Changing a minibinder against a 3-hydroxyacyl-ACP dehydratase

The target was the 3-hydroxyacyl-ACP dehydratase from Solidesulfovibrio.

Target sequence: MSELNKAILAASRGDARMERDGWVCREFVFREDFPGFDGHFPNYPVLPAIIQMMAGASLTASWLGRIPEVCQVKNAKFMAPIHPNAVVHIHARAQGLETAEIRVLLGDRLAATFTLGFSLAV

Starting binder sequence: SLEEELDEFKEELADAIEEIMEEYPNADKEELEEIESLINVLIKSAKKLSPEEQKKTLKRLKKVADGFLKAFEKRNQ

The predicted pose of the binder on its target:
Amino acid sequence: MSELNKAILAASRGDARMERDGWVCREFVFREDFPGFDGHFPNYPVLPAIIQMMAGASLTASWLGRIPEVCQVKNAKFMAPIHPNAVVHIHARAQGLETAEIRVLLGDRLAATFTLGFSLAV
Amino acid sequence: SLEEELDEFKEELADAIEEIMEEYPNADKEELEEIESLINVLIKSAKKLSPEEQKKTLKRLKKVADGFLKAFEKRNQ
Repeated sequence: MSELNKAILAASRGDARMERDGWVCREFVFREDFPGFDGHFPNYPVLPAIIQMMAGASLTASWLGRIPEVCQVKNAKFMAPIHPNAVVHIHARAQGLETAEIRVLLGDRLAATFTLGFSLAV
Repeated sequence: SLEEELDEFKEELADAIEEIMEEYPNADKEELEEIESLINVLIKSAKKLSPEEQKKTLKRLKKVADGFLKAFEKRNQ
């Protein structure tokens, strides 16, 4: 597991929780010193889409048993910037055997949505 | 074409990562490989978009990649 993935998991607050209709939810707070903000961007830190994808993939371990390799993304929309110290709720739901729907929320506001496709091969 | 520019960026990113790993051989190679893999997934997805959206996506991906690579180099100096 990369240092960046370890840092993402360390930004989580509490365990992933099972919710209705097959959703799993986890809370994250990415502080100002989170390494994923480095270089993104001077005087205007914004959480990169790649970090949101990695965080979403980490939730799928709740039913896959491990963090999968992402090989596809579909229907991605990034509708609001995520800044340091924001409370972020990430929701994941299996859509197919190797796909998951991911939603990223800032309170009641949908900040991003995308579908991840996985490679489960070793 | 914009698809050719996306493929060119993919190759340039791979070359840039190789150069960084030669300069900093003890750095966290797994981090750069993960970033590259996800950018490549986004490039593949972008090829299915309209030419206008491909152009926007390419511009954004270049900025994101540059930020990650520069921050990585700075941490390993």

All structures here were predicted, and every binding outcome was computed from them rather than measured.

The first step made the change G67N in the starting design, which served as the parent until a better one replaced it. Gly67, in the binder's third helix, only grazed the target's Asp38, Gly39 and His40. Predicted binding was greatly reduced, and the change was dropped. The variant had no reliable placement on the target. Glycine probably let the helix lie close to this target loop, leaving too little room for asparagine.

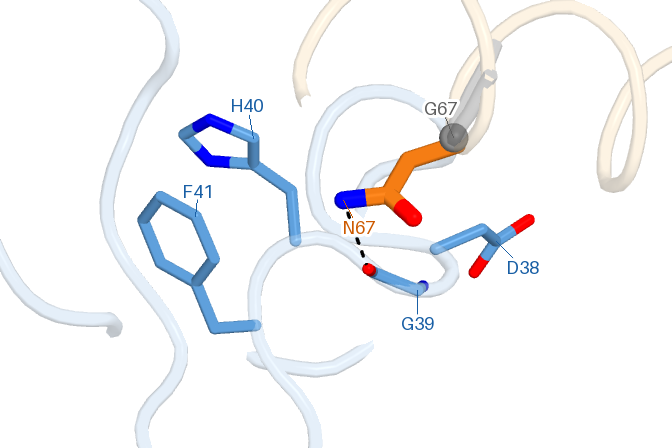
G67N is shown with the old residue in gray, the new one in orange and the target's Asp38, Gly39, His40 and Phe41 in blue. Throughout, dashed lines are the polar contacts of just the one model drawn; only those that persist from model to model count as bonds in the text.

E34Y altered the binder's second helix, where Glu34 formed hydrogen bonds with the target's Ser2 and Asn5 and rested against its Met54. This change was predicted to weaken binding sharply and was not kept. No trustworthy complex emerged, perhaps because a rigid aromatic ring could not reproduce the polar contacts of a flexible carboxylate.

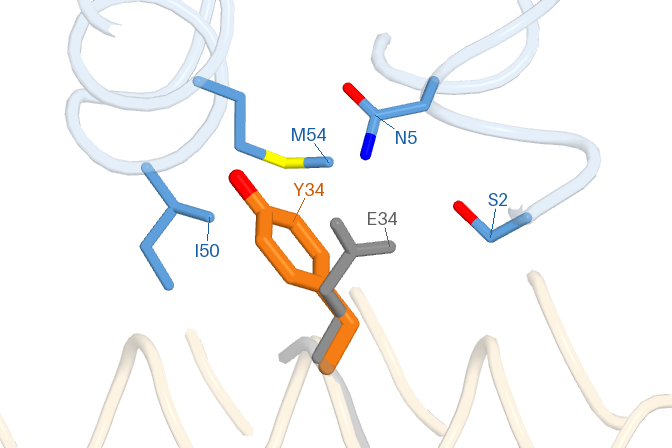
E34Y is overlaid on the parent's pose beside the target's Ser2, Asn5, Ile50 and Met54.

D28F replaced a binder loop residue, Asp28, that hydrogen-bonded to the backbone of the target's Glu3 while lying near that residue's like charge. Predicted binding fell steeply, so the parent stayed. The variant's position was uncertain. Any relief of charge repulsion was apparently outweighed by the loss of a small hydrogen-bonding side chain.

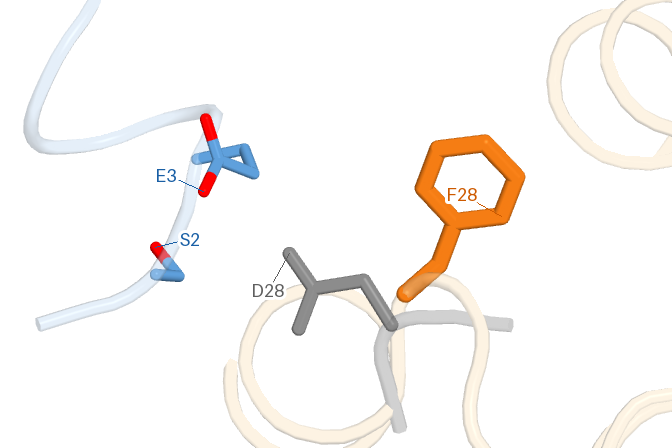
D28F is overlaid on the parent's pose near the target's Ser2 and Glu3.

The next step, E31A, shortened a second-helix glutamate that lay against the target's Leu4. Predicted binding was improved, and this variant became the parent. Ala31 made only light contact with the target's Ser2 and Leu4. Elsewhere, the binder's Asp28 no longer sat close to the charge of the target's Glu3, and the binder's Glu34 lost its hydrogen bond to the target's Ser2. Removing a charge from beside a leucine may have helped, as may the eased repulsion.

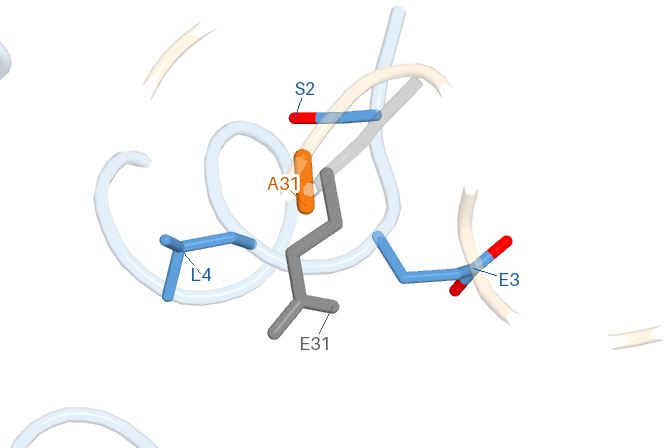
E31A is shown with the target's Ser2, Glu3 and Leu4.

K63Y put an aromatic ring in the third helix, where Lys63 of the new parent just brushed the target's Phe41. Predicted binding was reduced, and lysine was retained. Tyr63 did settle against that phenylalanine, so the contacts did not explain the loss. A closer contact was not enough to make a better design.

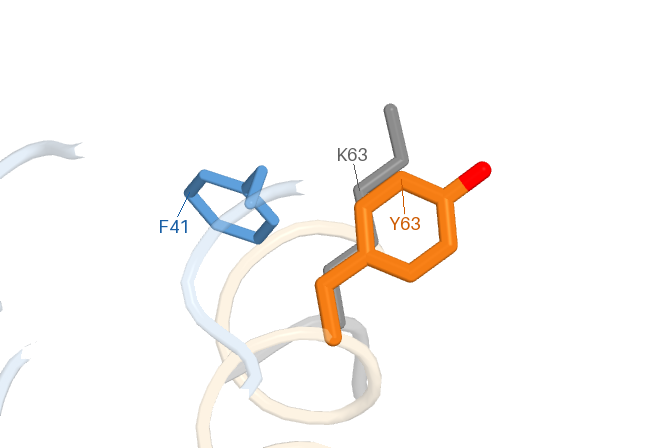
K63Y is shown next to the target's Phe41.

V41L enlarged a second-helix valine that touched Cys71, Gln72 and Val73 on a target strand. The change was predicted to strengthen binding, making E31A+V41L the parent. Leu41 kept those contacts and also reached the target's Val70, while the binder's Asp28 gained a hydrogen bond to the backbone of the target's Leu4. The slightly longer side chain probably filled the space along the strand more completely.

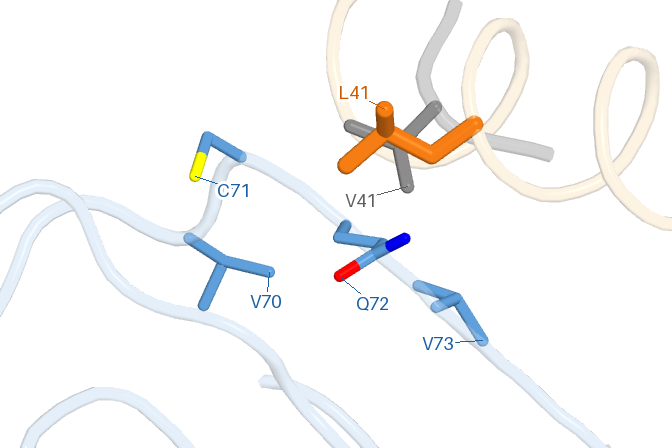
V41L is shown against the target's Val70, Cys71, Gln72 and Val73.

F68R exchanged a third-helix phenylalanine that nestled among the target's His40, Pro48, Ile50 and Ile51. A large drop in predicted binding followed, and the change was discarded. The binder could not be placed with confidence. This mostly nonpolar patch presumably offered little to compensate for stripping water from a charged arginine.

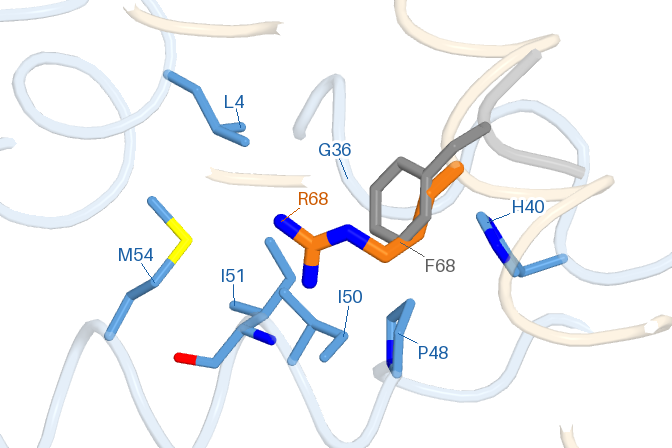
F68R is overlaid on the parent's pose among target residues including His40, Pro48, Ile50 and Ile51.

V64A trimmed Val64 of the third helix, which had a backbone hydrogen bond with the target's His40. Predicted binding was much reduced, leaving the parent as it was. Ala64 hardly touched that histidine, and the binder's Phe68 lost contact with it too. Although alanine has the same backbone as valine, its smaller side chain may have given too little support to hold the helix and the target loop in register.

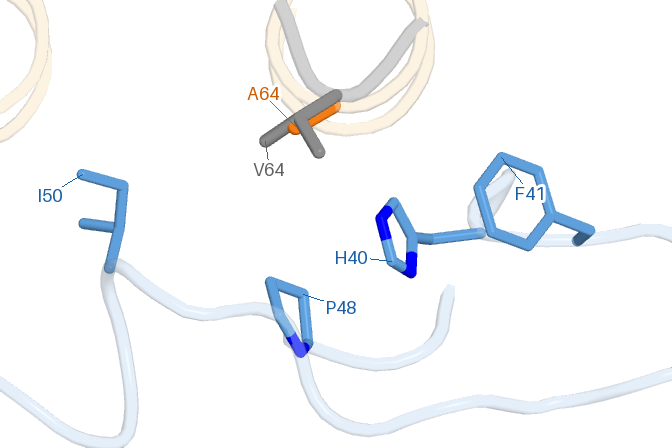
V64A is shown with the target's His40, Phe41, Pro48 and Ile50.

With F68L, an aliphatic side chain took the place of the binder ring that contacted the target's His40, Pro48, Ile50 and Ile51. This was predicted to weaken binding greatly, and Phe68 stayed. Of those partners, Leu68 kept only Ile50, and the binder's Val64 lost its backbone hydrogen bond to the target's His40. A new contact between the binder's Arg75 and the target's Pro35 did not compensate. Leucine seemed too small to span the patch.

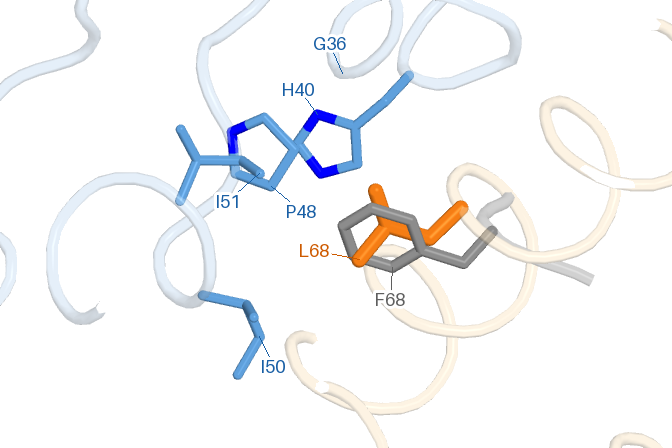
L68 of the change F68L is shown with the target's Gly36, His40, Pro48, Ile50 and Ile51.

E34I returned to the binder's Glu34, which in this parent hydrogen-bonded to the target's Asn5 and leaned on its Met54. The variant was far worse in predicted binding and was set aside. It gave no dependable bound structure. Isoleucine might suit a neighboring methionine, but its side chain cannot hydrogen-bond, which suggested that the link to the target's Asn5 mattered.

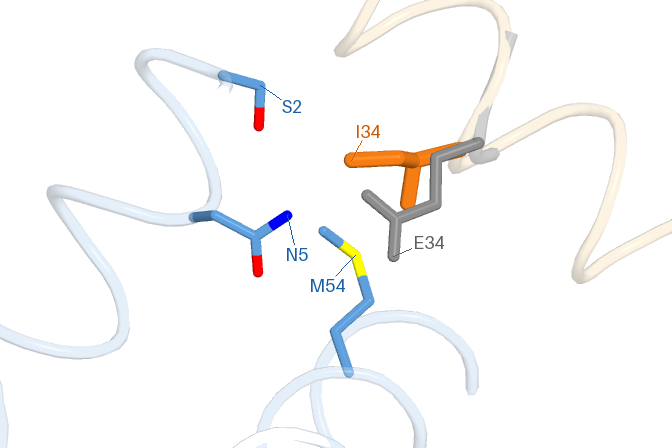
E34I is overlaid on the parent's pose beside the target's Ser2, Asn5 and Met54.

D28N swapped an acid for an amide in the binder loop, where Asp28 now touched the target's Ser2 and Glu3 and hydrogen-bonded to the backbone of its Glu3 and Leu4. Predicted binding dropped heavily, and aspartate was kept. No clear binding arrangement was found. Since asparagine is nearly the same size, the carboxylate itself was probably important: both of its oxygens can accept hydrogen bonds, and its charge suits the backbone amides exposed at the start of a helix.

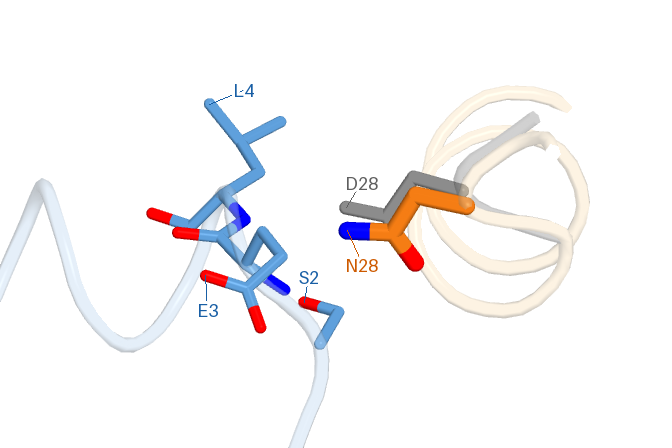
D28N is overlaid on the parent's pose near the target's Ser2, Glu3 and Leu4.

K63G removed the side chain of the binder's Lys63, which in this parent lay against the target's Phe41. The change was predicted to weaken binding severely and was not adopted. Gly63 only skimmed the target's His40 and Phe41. The binder's Val64 gained contact with the target's Ile50 while the binder's Ile39 lost it, and hydrogen bonds vanished between binder Asp28 and target Leu4 and between binder Val64 and target His40. Such scattered effects suggested that glycine loosened the third helix or shifted the whole binder.

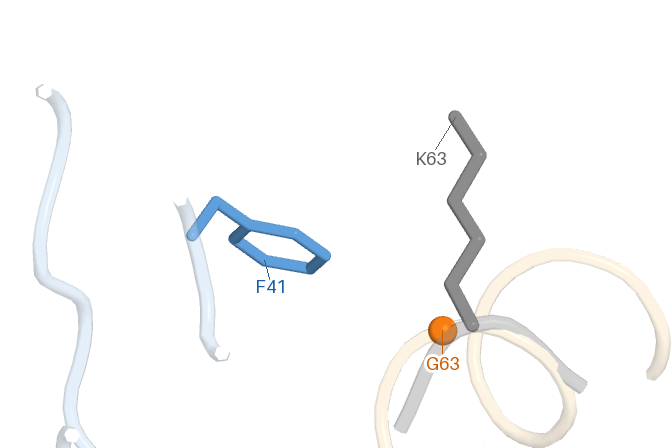
K63G is shown next to the target's Phe41.

L41M introduced an unbranched chain where the binder's Leu41 covered the target's Val70, Cys71, Gln72 and Val73. Predicted binding was reduced by a wide margin, so leucine remained. The modelled complex was too uncertain to read contacts from. Methionine is also hydrophobic, but its extra length and flexibility may have matched this surface poorly.

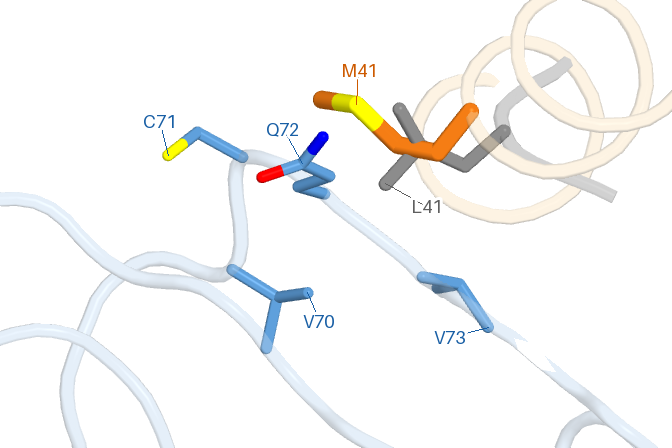
L41M is shown against the target's Val70, Cys71, Gln72 and Val73.

F68H placed a different ring at the binder position that met the target's His40, Pro48, Ile50 and Ile51. The result was a large loss of predicted binding, and the parent was unchanged. The variant found no convincing pose. Histidine is smaller and more polar than phenylalanine, which likely made it a poor partner for proline and isoleucine.

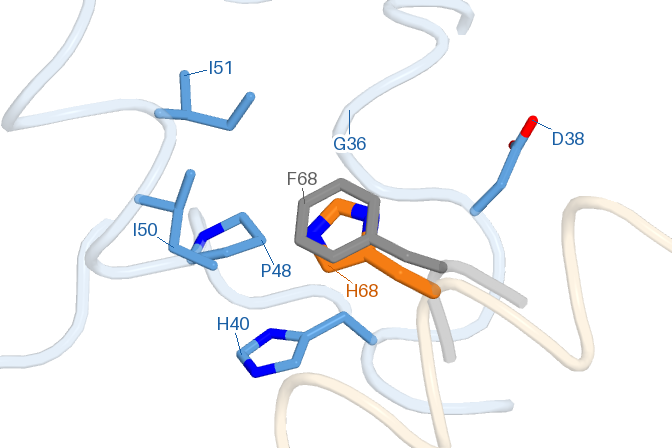
F68H is shown among target residues including His40, Pro48, Ile50 and Ile51.

In L41F, an aromatic ring replaced the binder leucine lying along the target's Val70 to Val73. Predicted binding was far weaker, and the change was left behind. The binder's placement was again unreliable. Taken with valine and methionine, this result pointed to a site that favored leucine's particular size and shape over added hydrophobic bulk.

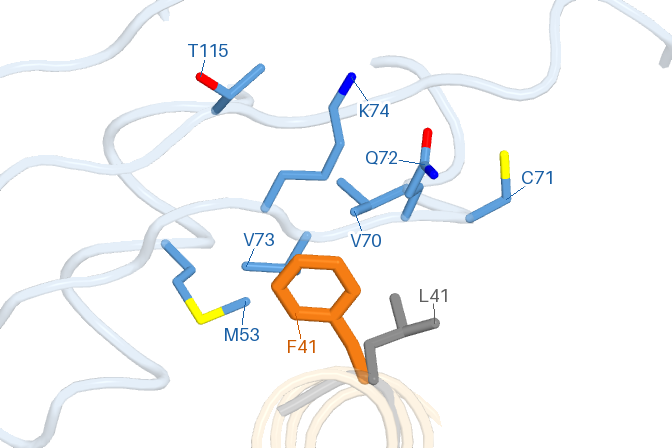
L41F is overlaid on the parent's pose with the target's Met53, Val70 to Lys74, and Thr115.

L38E changed a second-helix leucine surrounded by the target's Ile50, Met53, Met54 and Val70. It was predicted to weaken binding drastically, so Leu38 was retained. No credible complex was obtained. The likely cause was the cost of burying a carboxylate among nonpolar side chains that could not balance its charge.

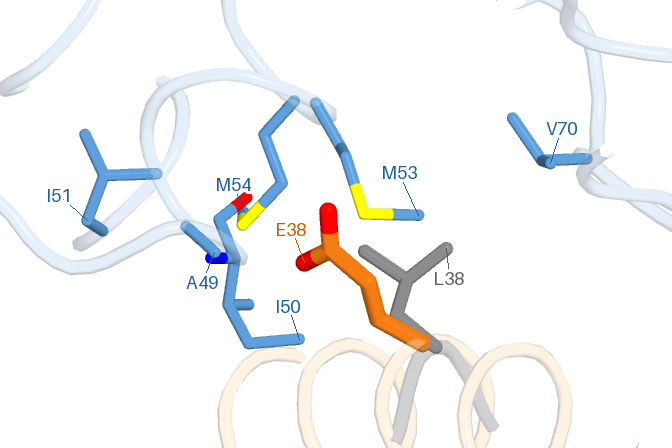
L38E is overlaid on the parent's pose among target residues including Ile50, Met53, Met54 and Val70.

F68M substituted a flexible, sulfur-containing chain for the binder ring that sat against the target's His40, Pro48, Ile50 and Ile51. Predicted binding declined sharply, and phenylalanine was kept. Met68 held the proline and isoleucine contacts but missed the target's His40, which also lost its hydrogen bond with the binder's Val64. As with F68L, the binder's Arg75 gained contact with the target's Pro35. A broad nonpolar ring appeared necessary to engage the histidine and the hydrophobic patch together.

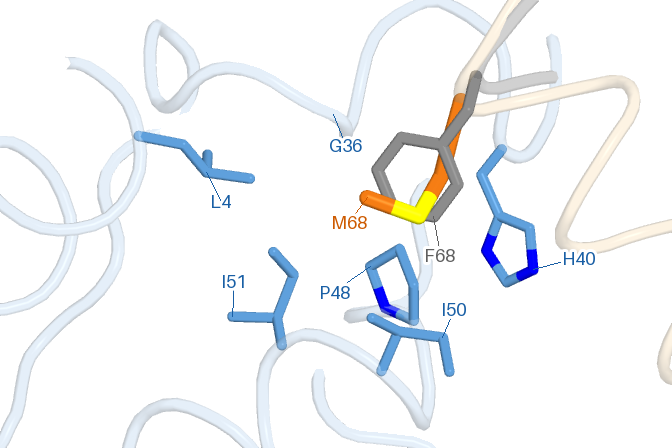
F68M is shown among target residues including His40, Pro48, Ile50 and Ile51.

V64E brought a longer, acidic side chain to the third helix, where Val64 had its backbone hydrogen bond with the target's His40. Predicted binding was improved, and the change was carried forward. Glu64 preserved that bond, rested against the target's His40, Pro48 and Ala49, and added hydrogen bonds to the backbone of its Ala49 and Ile50. Those last residues begin a target helix, so the carboxylate probably capped their exposed amides, much as the binder's Asp28 seemed to do at another helix.

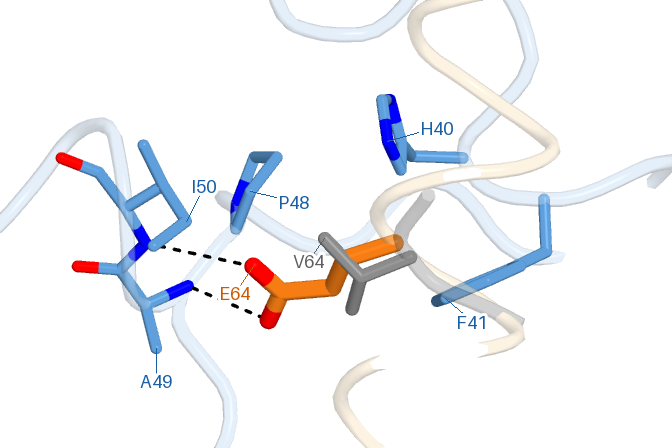
V64E is shown with the target's His40, Phe41, Pro48, Ala49 and Ile50.

The best design overall was E31A+V41L+V64E. Its predicted binding was greatly improved over the start, and its interface was modelled with confidence.

Final binder sequence: SLEEELDEFKEELADAIEEIMEEYPNADKEALEEIESLINLLIKSAKKLSPEEQKKTLKRLKKEADGFLKAFEKRNQ

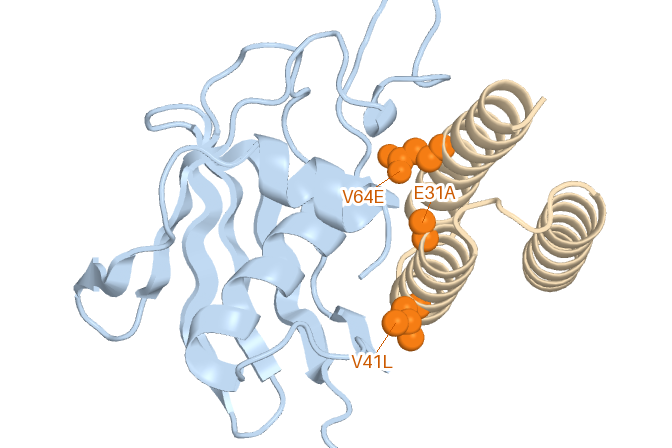
The whole final complex is shown with the target in pale blue, the binder in pale orange and the side chains changed by E31A+V41L+V64E as orange spheres.

The predictions favored a binder with a closely fitted hydrophobic center. On the binder, Phe68 spanned the target's His40, Pro48, Ile50 and Ile51, and arginine, leucine, histidine and methionine all fell far short of it. The binder's Leu38 sat among the target's Ile50, Met53 and Val70, where an acid was poorly tolerated. At binder position 41, facing the target's Val70 to Val73, leucine did better than valine and far better than methionine or phenylalanine.

Around that center, the predictions favored carboxylates with definite hydrogen-bond partners: binder Asp28 at the backbone of target Glu3 and Leu4, binder Glu64 at the backbone of target Ala49 and Ile50, and binder Glu34 at target Asn5. At binder position 31, where glutamate merely lay against the target's Leu4, alanine was preferred. Beside the target loop from Asp38 to Phe41, the binder did best keeping Gly67 and Lys63. The final design also had a salt bridge from its Arg75 to the target's Asp38 and a hydrogen bond from its Ser45 to the backbone of the target's Val73, though no step tested either.

By these predictions, the things to avoid were charge in the nonpolar center, loss of the hydrogen-bonding acids, crowding at binder position 67, and shrinking of the side chains at binder positions 63 and 64. Every variant seen to lose the backbone hydrogen bond with the target's His40 also had much weaker predicted binding.